User: The target is a gammaproteobacterial phosphoenolpyruvate-dependent sugar phosphotransferase system EIIA 2 family protein.

Target sequence: MAALPVDRSEVLTYIGNEMLAKGVVHDTWPQALIAREAEFPTGIMLEQHAIAIPHCEAIHAKSSAIYLLRPTNKVHFQQADDDNDVAVSLVIALIVENPQQQLKLLRCLFGKLQQPDIVETLITLPETQLKEYFTKYVLDSDE

Starting binder: FEIEMIIELALEQLAQTDSPRMRMILRFILRIGERQLKRYIKRLVPGSPEHRRVVALLRRVEAQ

This is the structural model for those sequences.
């Protein structure tokens, strides 16, 4: 049997609890994340896969962090650039402390994740290697 | 508020780069920002200084 179905609300709630436990966000962050995603969706269809990049206002952050979640089954998010749904294979939650940092991350993400091999690797790589790979091949951008 | 700041930074960077790839990425970010501004405007009081500022910013994005 497939793993438990996880919808967008459950994914965002899970991420909120994880970031609270790590001490990188204020108590207000989990609710703000859910509310922000509902109003300003972050689903993005790439060449072969869809991702989401949930984030919210910097006032809710204590420190910068990025959280990667690979849902067992694809999860539906609304697209950022139109009114359609996408079935997301990878969720990249951003905890940013300022707009300059946010824009830099968005440029890096959109520049690197257009490469299907990178996204495929992020979805399939053993979880213990995921952080190092993401840092080296996605965040370490020449752009 | 932060939506406006992201858009202003993206517009500034778009004006400073000749890289076709970077311009494409920034235009994509601005297209998302345009949709967000249109939603944000609905929360503002028509005629207010904030509404006028956001409308002017939206015009700059649409010109790209």
């Amino acid at each position: 049997m497939a793993a438990l179905p996880v919808d967008r609300s459950e994914v965002l709630t899970y991420i909120g609890n994880e970031m609270l436990a790590k001490g990188v966000v204020h108590d207000t962050w989990p609710q703000a994340l859910i509310a922000r995603e509902a109003e300003f969706p972050t689903g993005i269809m790439l060449e072969q896969h869809a991702i989401a990049i949930p984030h919210c206002e910097a006032i809710h952050a204590k420190s910068s962090a990025i959280y990667l979640l690979r849902p067992t089954n694809k999860v539906h998010f609304q697209q950022a650039d139109d009114d359609n749904d996408v079935a997301v294979s990878l969720v990249i939650a951003l905890i940013v402390e300022n707009p300059q940092q946010q824009l830099k991350l968005l440029r890096c993400l959109f520049g690197k994740l257009q490469q299907p091999d990178i996204v495929e690797t992020l979805i399939t790589l053993p979880e213990t290697q995921l952080k190092e790979y993401f840092t080296k091949y996605v965040l370490d951008s020449d752009e | 508020f932060e939506i406006e700041m992201i858009i202003e930074l993206a517009l500034e960077q778009l004006a400073q780069t000749d890289s076709p790839r970077m311009r494409m990425i920034l235009r994509f970010i601005l297209r998302i920002g345009e949709r967000q501004l249109k939603r944000y405007i609905k929360r503002l009081v028509p005629g207010s200084p904030e509404h006028r500022r956001v409308v002017a910013l939206l015009r700059r994005v649409e010109a790209q």

All structures and effects on binding here are computed predictions, not measurements.

Binder Phe28 rests against target Ile44 and Phe110. Does Phe28 to Tyr enhance binding?

Model: Yes, it enhances predicted binding, and this mutant becomes the incumbent. The ring keeps target Phe110 and trades Ile44 for Asp81, where the added hydroxyl's hydrogen bond probably explains the gain.

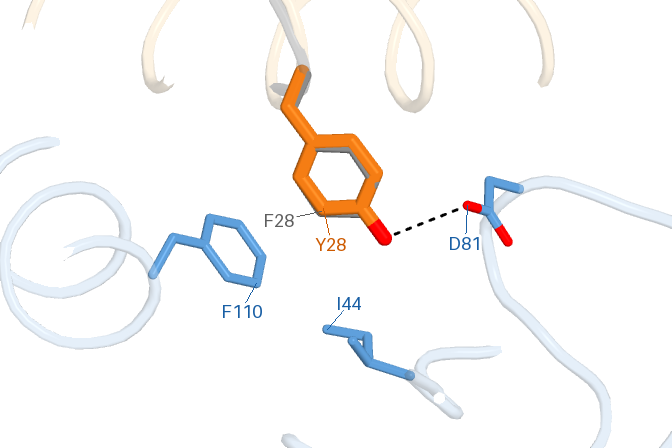
Phe28 to Tyr by target Ile44, Asp81 and Phe110, with the old side chain gray, the new orange and target residues blue. Dashes in these pictures mark polar contacts in a single prediction; the discussion ignores those that don't recur across predictions.

User: Binder Ile6 touches target Pro99, Gln102 and Leu103. Should Ile6 to Val keep, gain or lose binding?

Model: It is expected to keep it, and the incumbent stays. Valine reaches the same residues, so isoleucine's extra carbon seems dispensable.

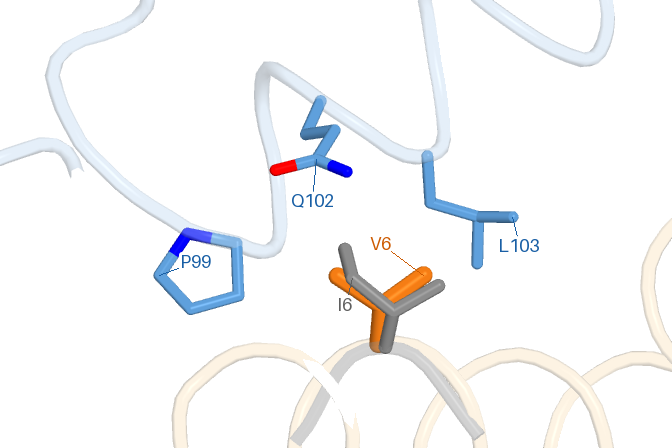
Ile6 to Val by target Pro99, Gln102 and Leu103.

User: Binder Leu9 meets target Pro99 and Gln100, and Ile25 meets target Arg107 and Gly111. Would Leu9 to Ala with Ile25 to Gln mature affinity?

Model: No, predicted affinity erodes sharply. Ala9 only grazes target Leu103, while Gln25 keeps isoleucine's partners. Either mutation could cost hydrophobic burial.

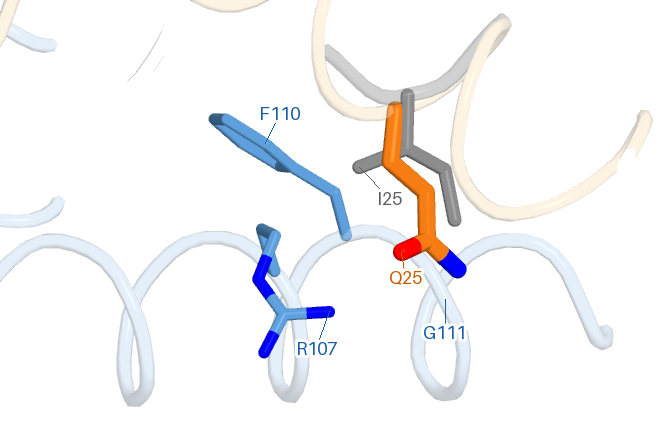
Ile25 to Gln by target Arg107, Phe110 and Gly111.

User: Binder Met22 lies against target Arg107, and Tyr40 brushes target Phe40. Does Met22 to Trp with Tyr40 to Arg bind more tightly or more loosely?

Model: Neither; modelled binding is similar, so the incumbent stands. Trp22 adds target Glu143, Arg40 skims target Glu39 and Phe40, and binder Arg39 reaches target Pro41, without evident benefit.

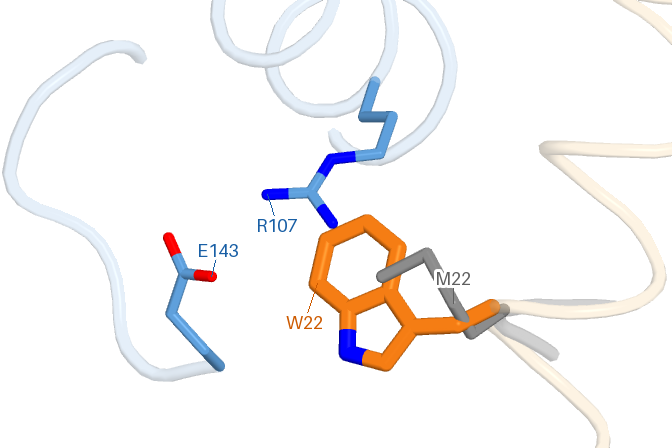
Met22 to Trp by target Arg107 and Glu143.

User: Binder Leu9 contacts target Pro99 and Gln100, and Tyr28 contacts target Asp81 and Phe110. Would Leu9 to Val with Tyr28 to Phe compromise the hold?

Model: Yes, severely, in the prediction. Val9 shifts to target Leu103, and Phe28 returns to target Ile44 without the Asp81 hydrogen bond. Phenylalanine already ranks below tyrosine here, and shortening residue 9 may add to the loss.

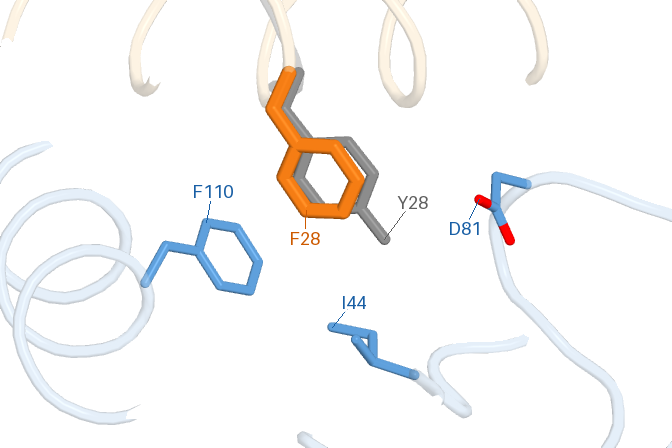
Tyr28 to Phe by target Ile44, Asp81 and Phe110.

User: Binder Ile25 sits on target Arg107 and Gly111. What's the verdict on Ile25 to Tyr?

Model: Unfavorable: much weaker predicted binding. Tyr25 retains only target Gly111, whose backbone loses its hydrogen bond from binder Arg21. The ring may be too bulky this close to the target's main chain.

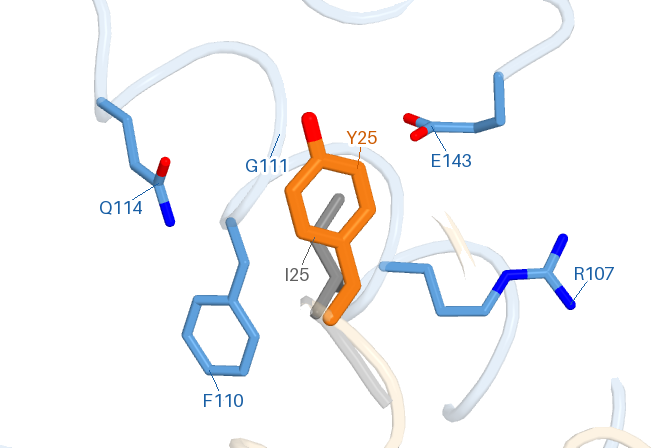
Ile25 to Tyr by target Arg107, Phe110 and Gly111.

User: Binder Ile6 meets target Pro99, Gln102 and Leu103, and Gln36 meets target Phe40. Does Ile6 to His with Gln36 to Ile enhance binding?

Model: No, it greatly reduces computed binding. His6 loses target Pro99, Ile36 keeps target Phe40, and binder Tyr28 loses its hydrogen bond. Polar histidine may fit a greasy patch poorly, though neither mutation is tested alone.

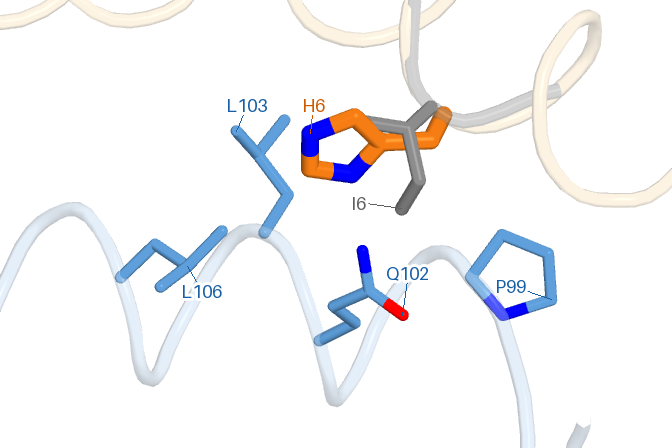
Ile6 to His by target Pro99, Gln102 and Leu103.

User: Binder Gln13 hydrogen-bonds to target Arg107, which binder Met22 also touches. Should Gln13 to Glu with Met22 to Glu keep, gain or lose binding?

Model: It is predicted to keep it, leaving the incumbent in place. Both glutamates form salt bridges with target Arg107, but the cost of shedding water may cancel the attraction.

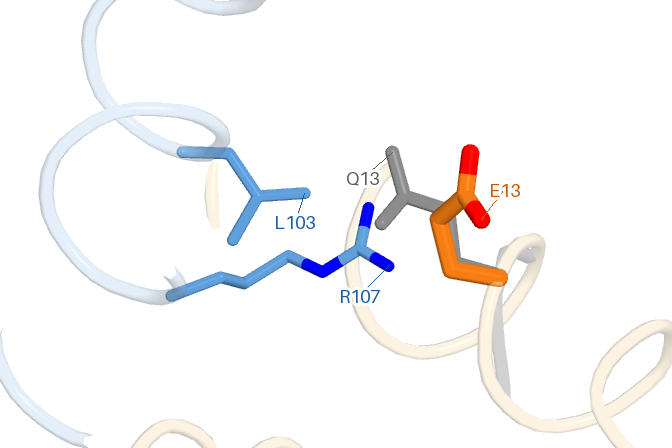
Gln13 to Glu by target Leu103 and Arg107.

User: Binder Ala15 has no lasting target contact, while Tyr28 engages target Asp81 and Phe110. Would Ala15 to Ser with Tyr28 to Phe mature affinity?

Model: No, modelled affinity erodes. Ser15 stays uninvolved, and Phe28 touches target Ile44, Asp81 and Phe110 without a hydrogen bond, again pointing to the hydroxyl's value.

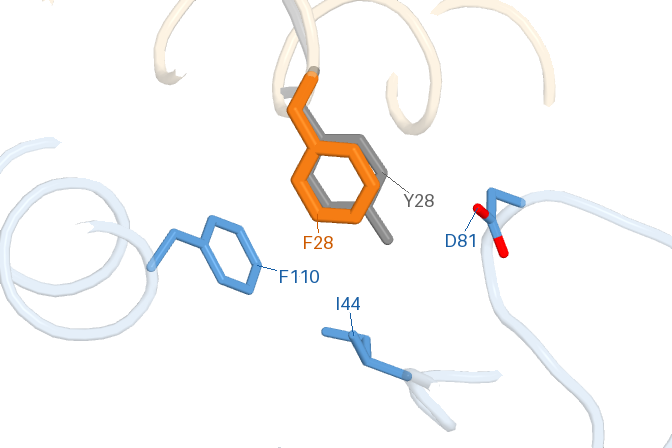
Tyr28 to Phe by target Ile44, Asp81 and Phe110.

User: Binder Ile6 touches target Pro99, Gln102 and Leu103, and Tyr40 grazes target Phe40. Does Ile6 to Val with Tyr40 to Ile bind more tightly or more loosely?

Model: More tightly, by prediction, and both mutations enter the incumbent. Val6 keeps the same partners, while Ile40 settles against target Phe40. Since Val6 alone changes little, that new hydrophobic contact is the likely cause.

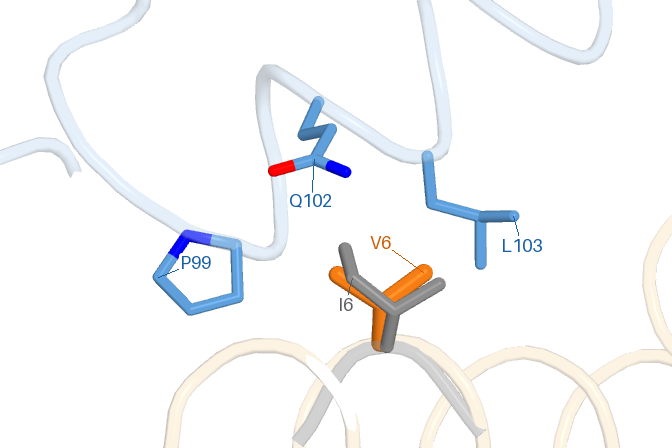
Ile6 to Val by target Pro99, Gln102 and Leu103.

User: Binder Ile32 rests on target Ala80 and Phe110, and Ile40 on target Phe40. Would Ile32 to Met with Ile40 to Leu compromise the hold?

Model: Yes, the modelled hold weakens. Met32 keeps both partners, but Leu40 only skims the target, and binder Tyr28 loses target Ile44 and Asp81. New contacts with target Pro99 and Pro41 do not compensate. Side-chain shape seems to matter beyond hydrophobicity.

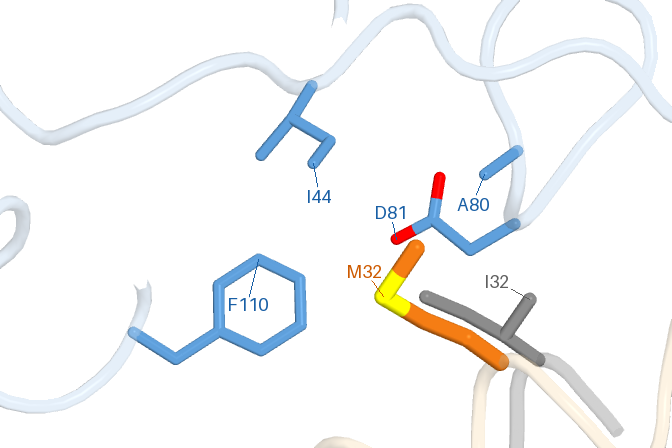
Ile32 to Met by target Ala80, Asp81 and Phe110.

User: Binder Ala10 faces target Leu103. What's the verdict on Ala10 to Glu?

Model: Unfavorable: far weaker computed binding. Glu10 still touches target Leu103, but binder Val6, Ile25 and Tyr28 lose target Gln102, Arg107 and Ile44, respectively. A larger, charged group against leucine probably unseats the helices.

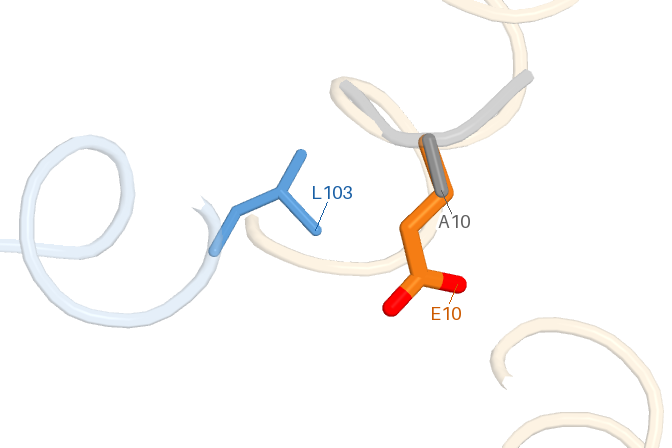
Ala10 to Glu by target Leu103.

User: Binder Ile32 touches target Ala80 and Phe110. Binder Arg35 bonds to the backbone of target Ala80 and Asp82 and salt-bridges Asp83. Does Ile32 to Ala with Arg35 to Tyr enhance binding?

Model: No, predicted binding drops steeply. The mutant cannot be placed reliably, so its contacts are unknown. Lost hydrophobic bulk, lost charge pairing or both could be responsible.

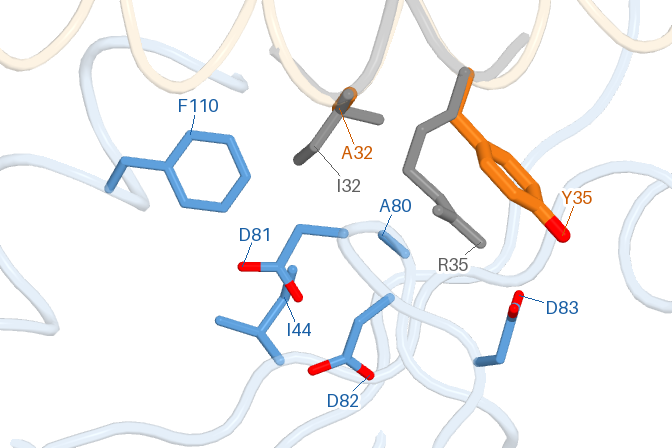
Ile32 to Ala and Arg35 to Tyr, overlaid on the incumbent's pose by target Ala80, Asp83 and Phe110.

User: Binder Ile25 contacts target Arg107 and Gly111. Should Ile25 to Asp keep, gain or lose binding?

Model: It is expected to lose binding. Asp25 hardly reaches target Arg107, Phe110 and Gly111, although binder Gln13 picks up target Leu103. A short carboxylate apparently cannot replace isoleucine's nonpolar surface, even beside arginine.

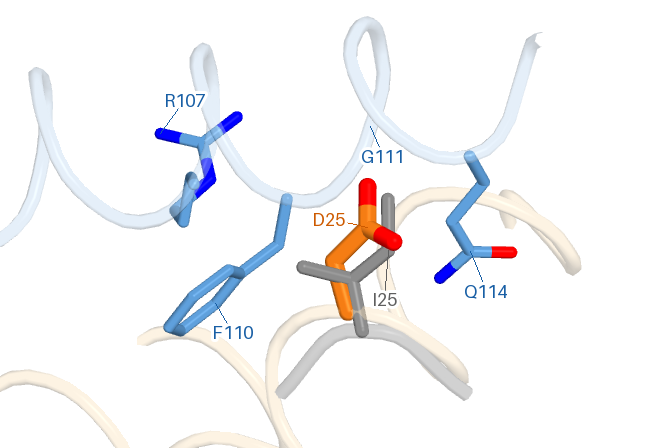
Ile25 to Asp by target Arg107, Phe110 and Gly111.

User: Binder Glu2 touches target Glu57 and bonds to Ala58's backbone, while binder Ile3 meets target Phe40. Would Glu2 to Phe with Ile3 to Asn mature affinity?

Model: No, computed affinity erodes. Phe2 lies against target Glu57, Val96, Pro99 and Gln102, and Asn3 hydrogen-bonds to target Arg36. These may not repay the lost backbone bond and target Phe40 contact.

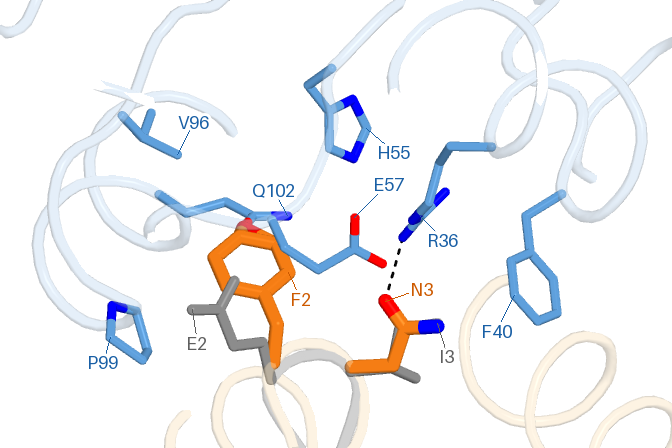
Glu2 to Phe and Ile3 to Asn by target Arg36, Phe40, Glu57 and Pro99.

User: Binder Arg21 and Arg39 bond to the backbones of target Gly111 and Glu39, respectively. Does Arg21 to Ser with Arg39 to Lys bind more tightly or more loosely?

Model: Neither; it is predicted to bind about as well, and the incumbent remains. Lys39 preserves the backbone bond, while Ser21 loses steady contact, suggesting that the bond to target Gly111 is expendable.

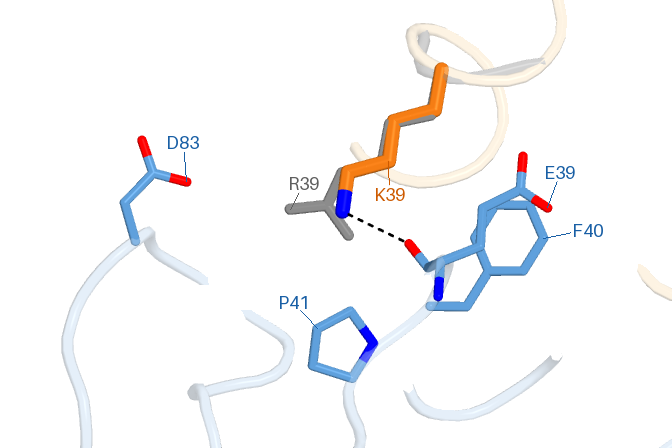
Arg39 to Lys by target Glu39, Phe40 and Pro41.

User: Binder Glu2 meets target Glu57 and Ala58. Would Glu2 to Tyr compromise the hold?

Model: Yes, the predicted hold loosens. Tyr2 additionally reaches target Asn98, Pro99 and Gln102, and its backbone partner for hydrogen bonding switches from Ala58 to Asn98. The original bond may matter more than broader contact.

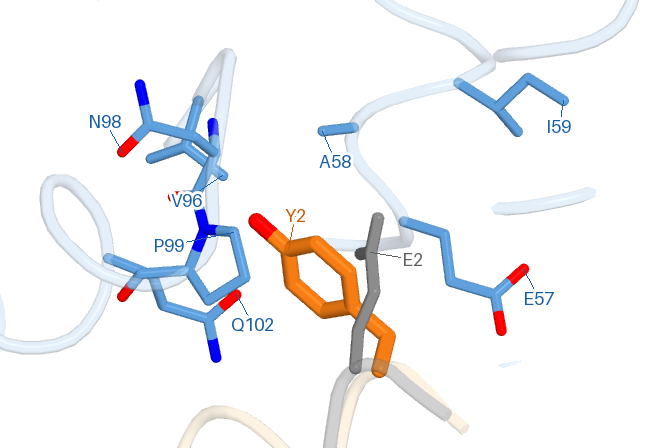
Glu2 to Tyr by target Glu57, Ala58 and Asn98.

User: Binder Phe1 brushes target Glu57, and Glu2 contacts target Glu57 and Ala58. What's the verdict on Phe1 to Ser with Glu2 to Asp?

Model: Favorable: stronger predicted binding, making this the incumbent. Ser1 remains marginal. Asp2 keeps the bond to target Ala58, touches Pro99 and hydrogen-bonds through its own backbone to Glu57, despite their like charges. The shorter side chain may seat the helix better, but either mutation could contribute.

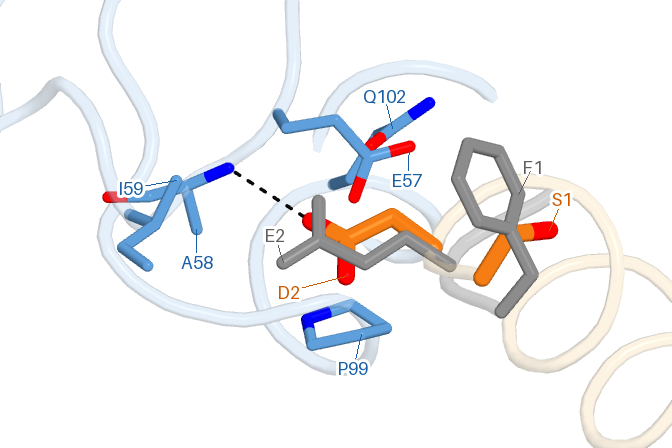
Phe1 to Ser and Glu2 to Asp by target Glu57, Ala58 and Pro99.

User: Binder Arg21 bonds to target Gly111, and Arg35 engages the target loop from Ala80 through Asp83. Does Arg21 to Thr with Arg35 to Trp enhance binding?

Model: No, modelled binding falls drastically, with no trustworthy arrangement to inspect. Since position 21 tolerates serine in another mutant, removing Arg35 from the acidic loop is the likelier cause.

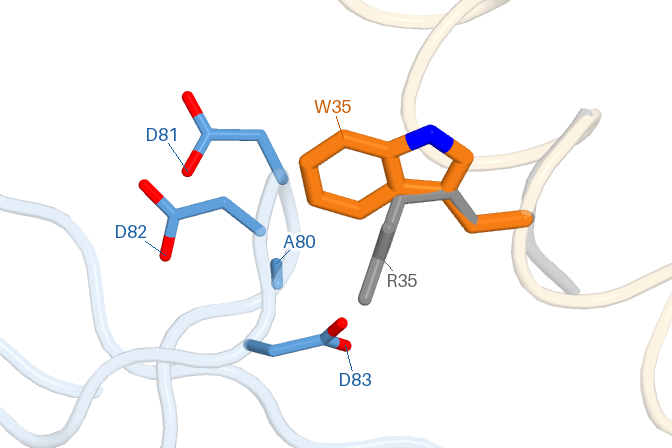
Arg35 to Trp, overlaid on the incumbent's pose by target Ala80 through Asp83.

User: Which design ranks best overall, and what does this target want?

Model: The best carries Ser1, Asp2, Val6, Tyr28 and Ile40, and its predicted binding is far better than the start's, with a confidently modelled interface.

Its sequence: SDIEMVIELALEQLAQTDSPRMRMILRYILRIGERQLKRIIKRLVPGSPEHRRVVALLRRVEAQ

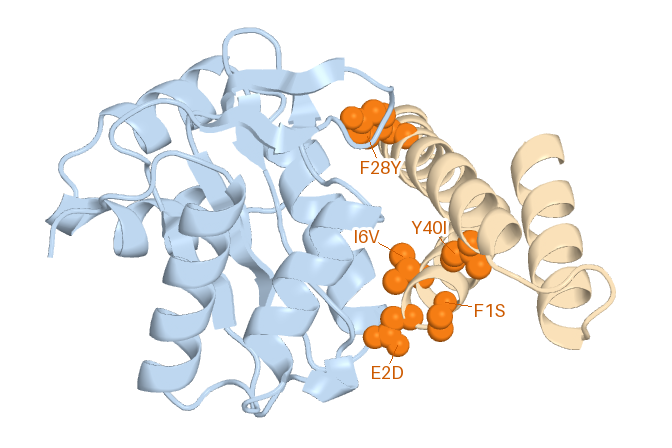
The final complex, with the target pale blue, the binder pale orange and mutated side chains as orange spheres.

On the binder's first helix, the predictions favor an acidic residue at 2, bonded to target Ala58's backbone, then valine or isoleucine at 6, leucine at 9 and alanine at 10 along target Pro99 and Leu103.

On the second, they favor isoleucine at 25 against target Arg107 and Gly111, tyrosine at 28 bonded to target Asp81, arginine at 35 for the acidic loop, and isoleucine at 40 on target Phe40. Binder Ile29 and Ile32 cover target Phe110, although 29 is never varied, and the evidence for 9, 32, 35 and 40 comes from paired mutations.

The predictions discourage aromatics at binder positions 2, 25 and probably 35, acids at 10 and 25, and removing Tyr28's hydroxyl. Extra salt bridges to target Arg107 bring no expected gain.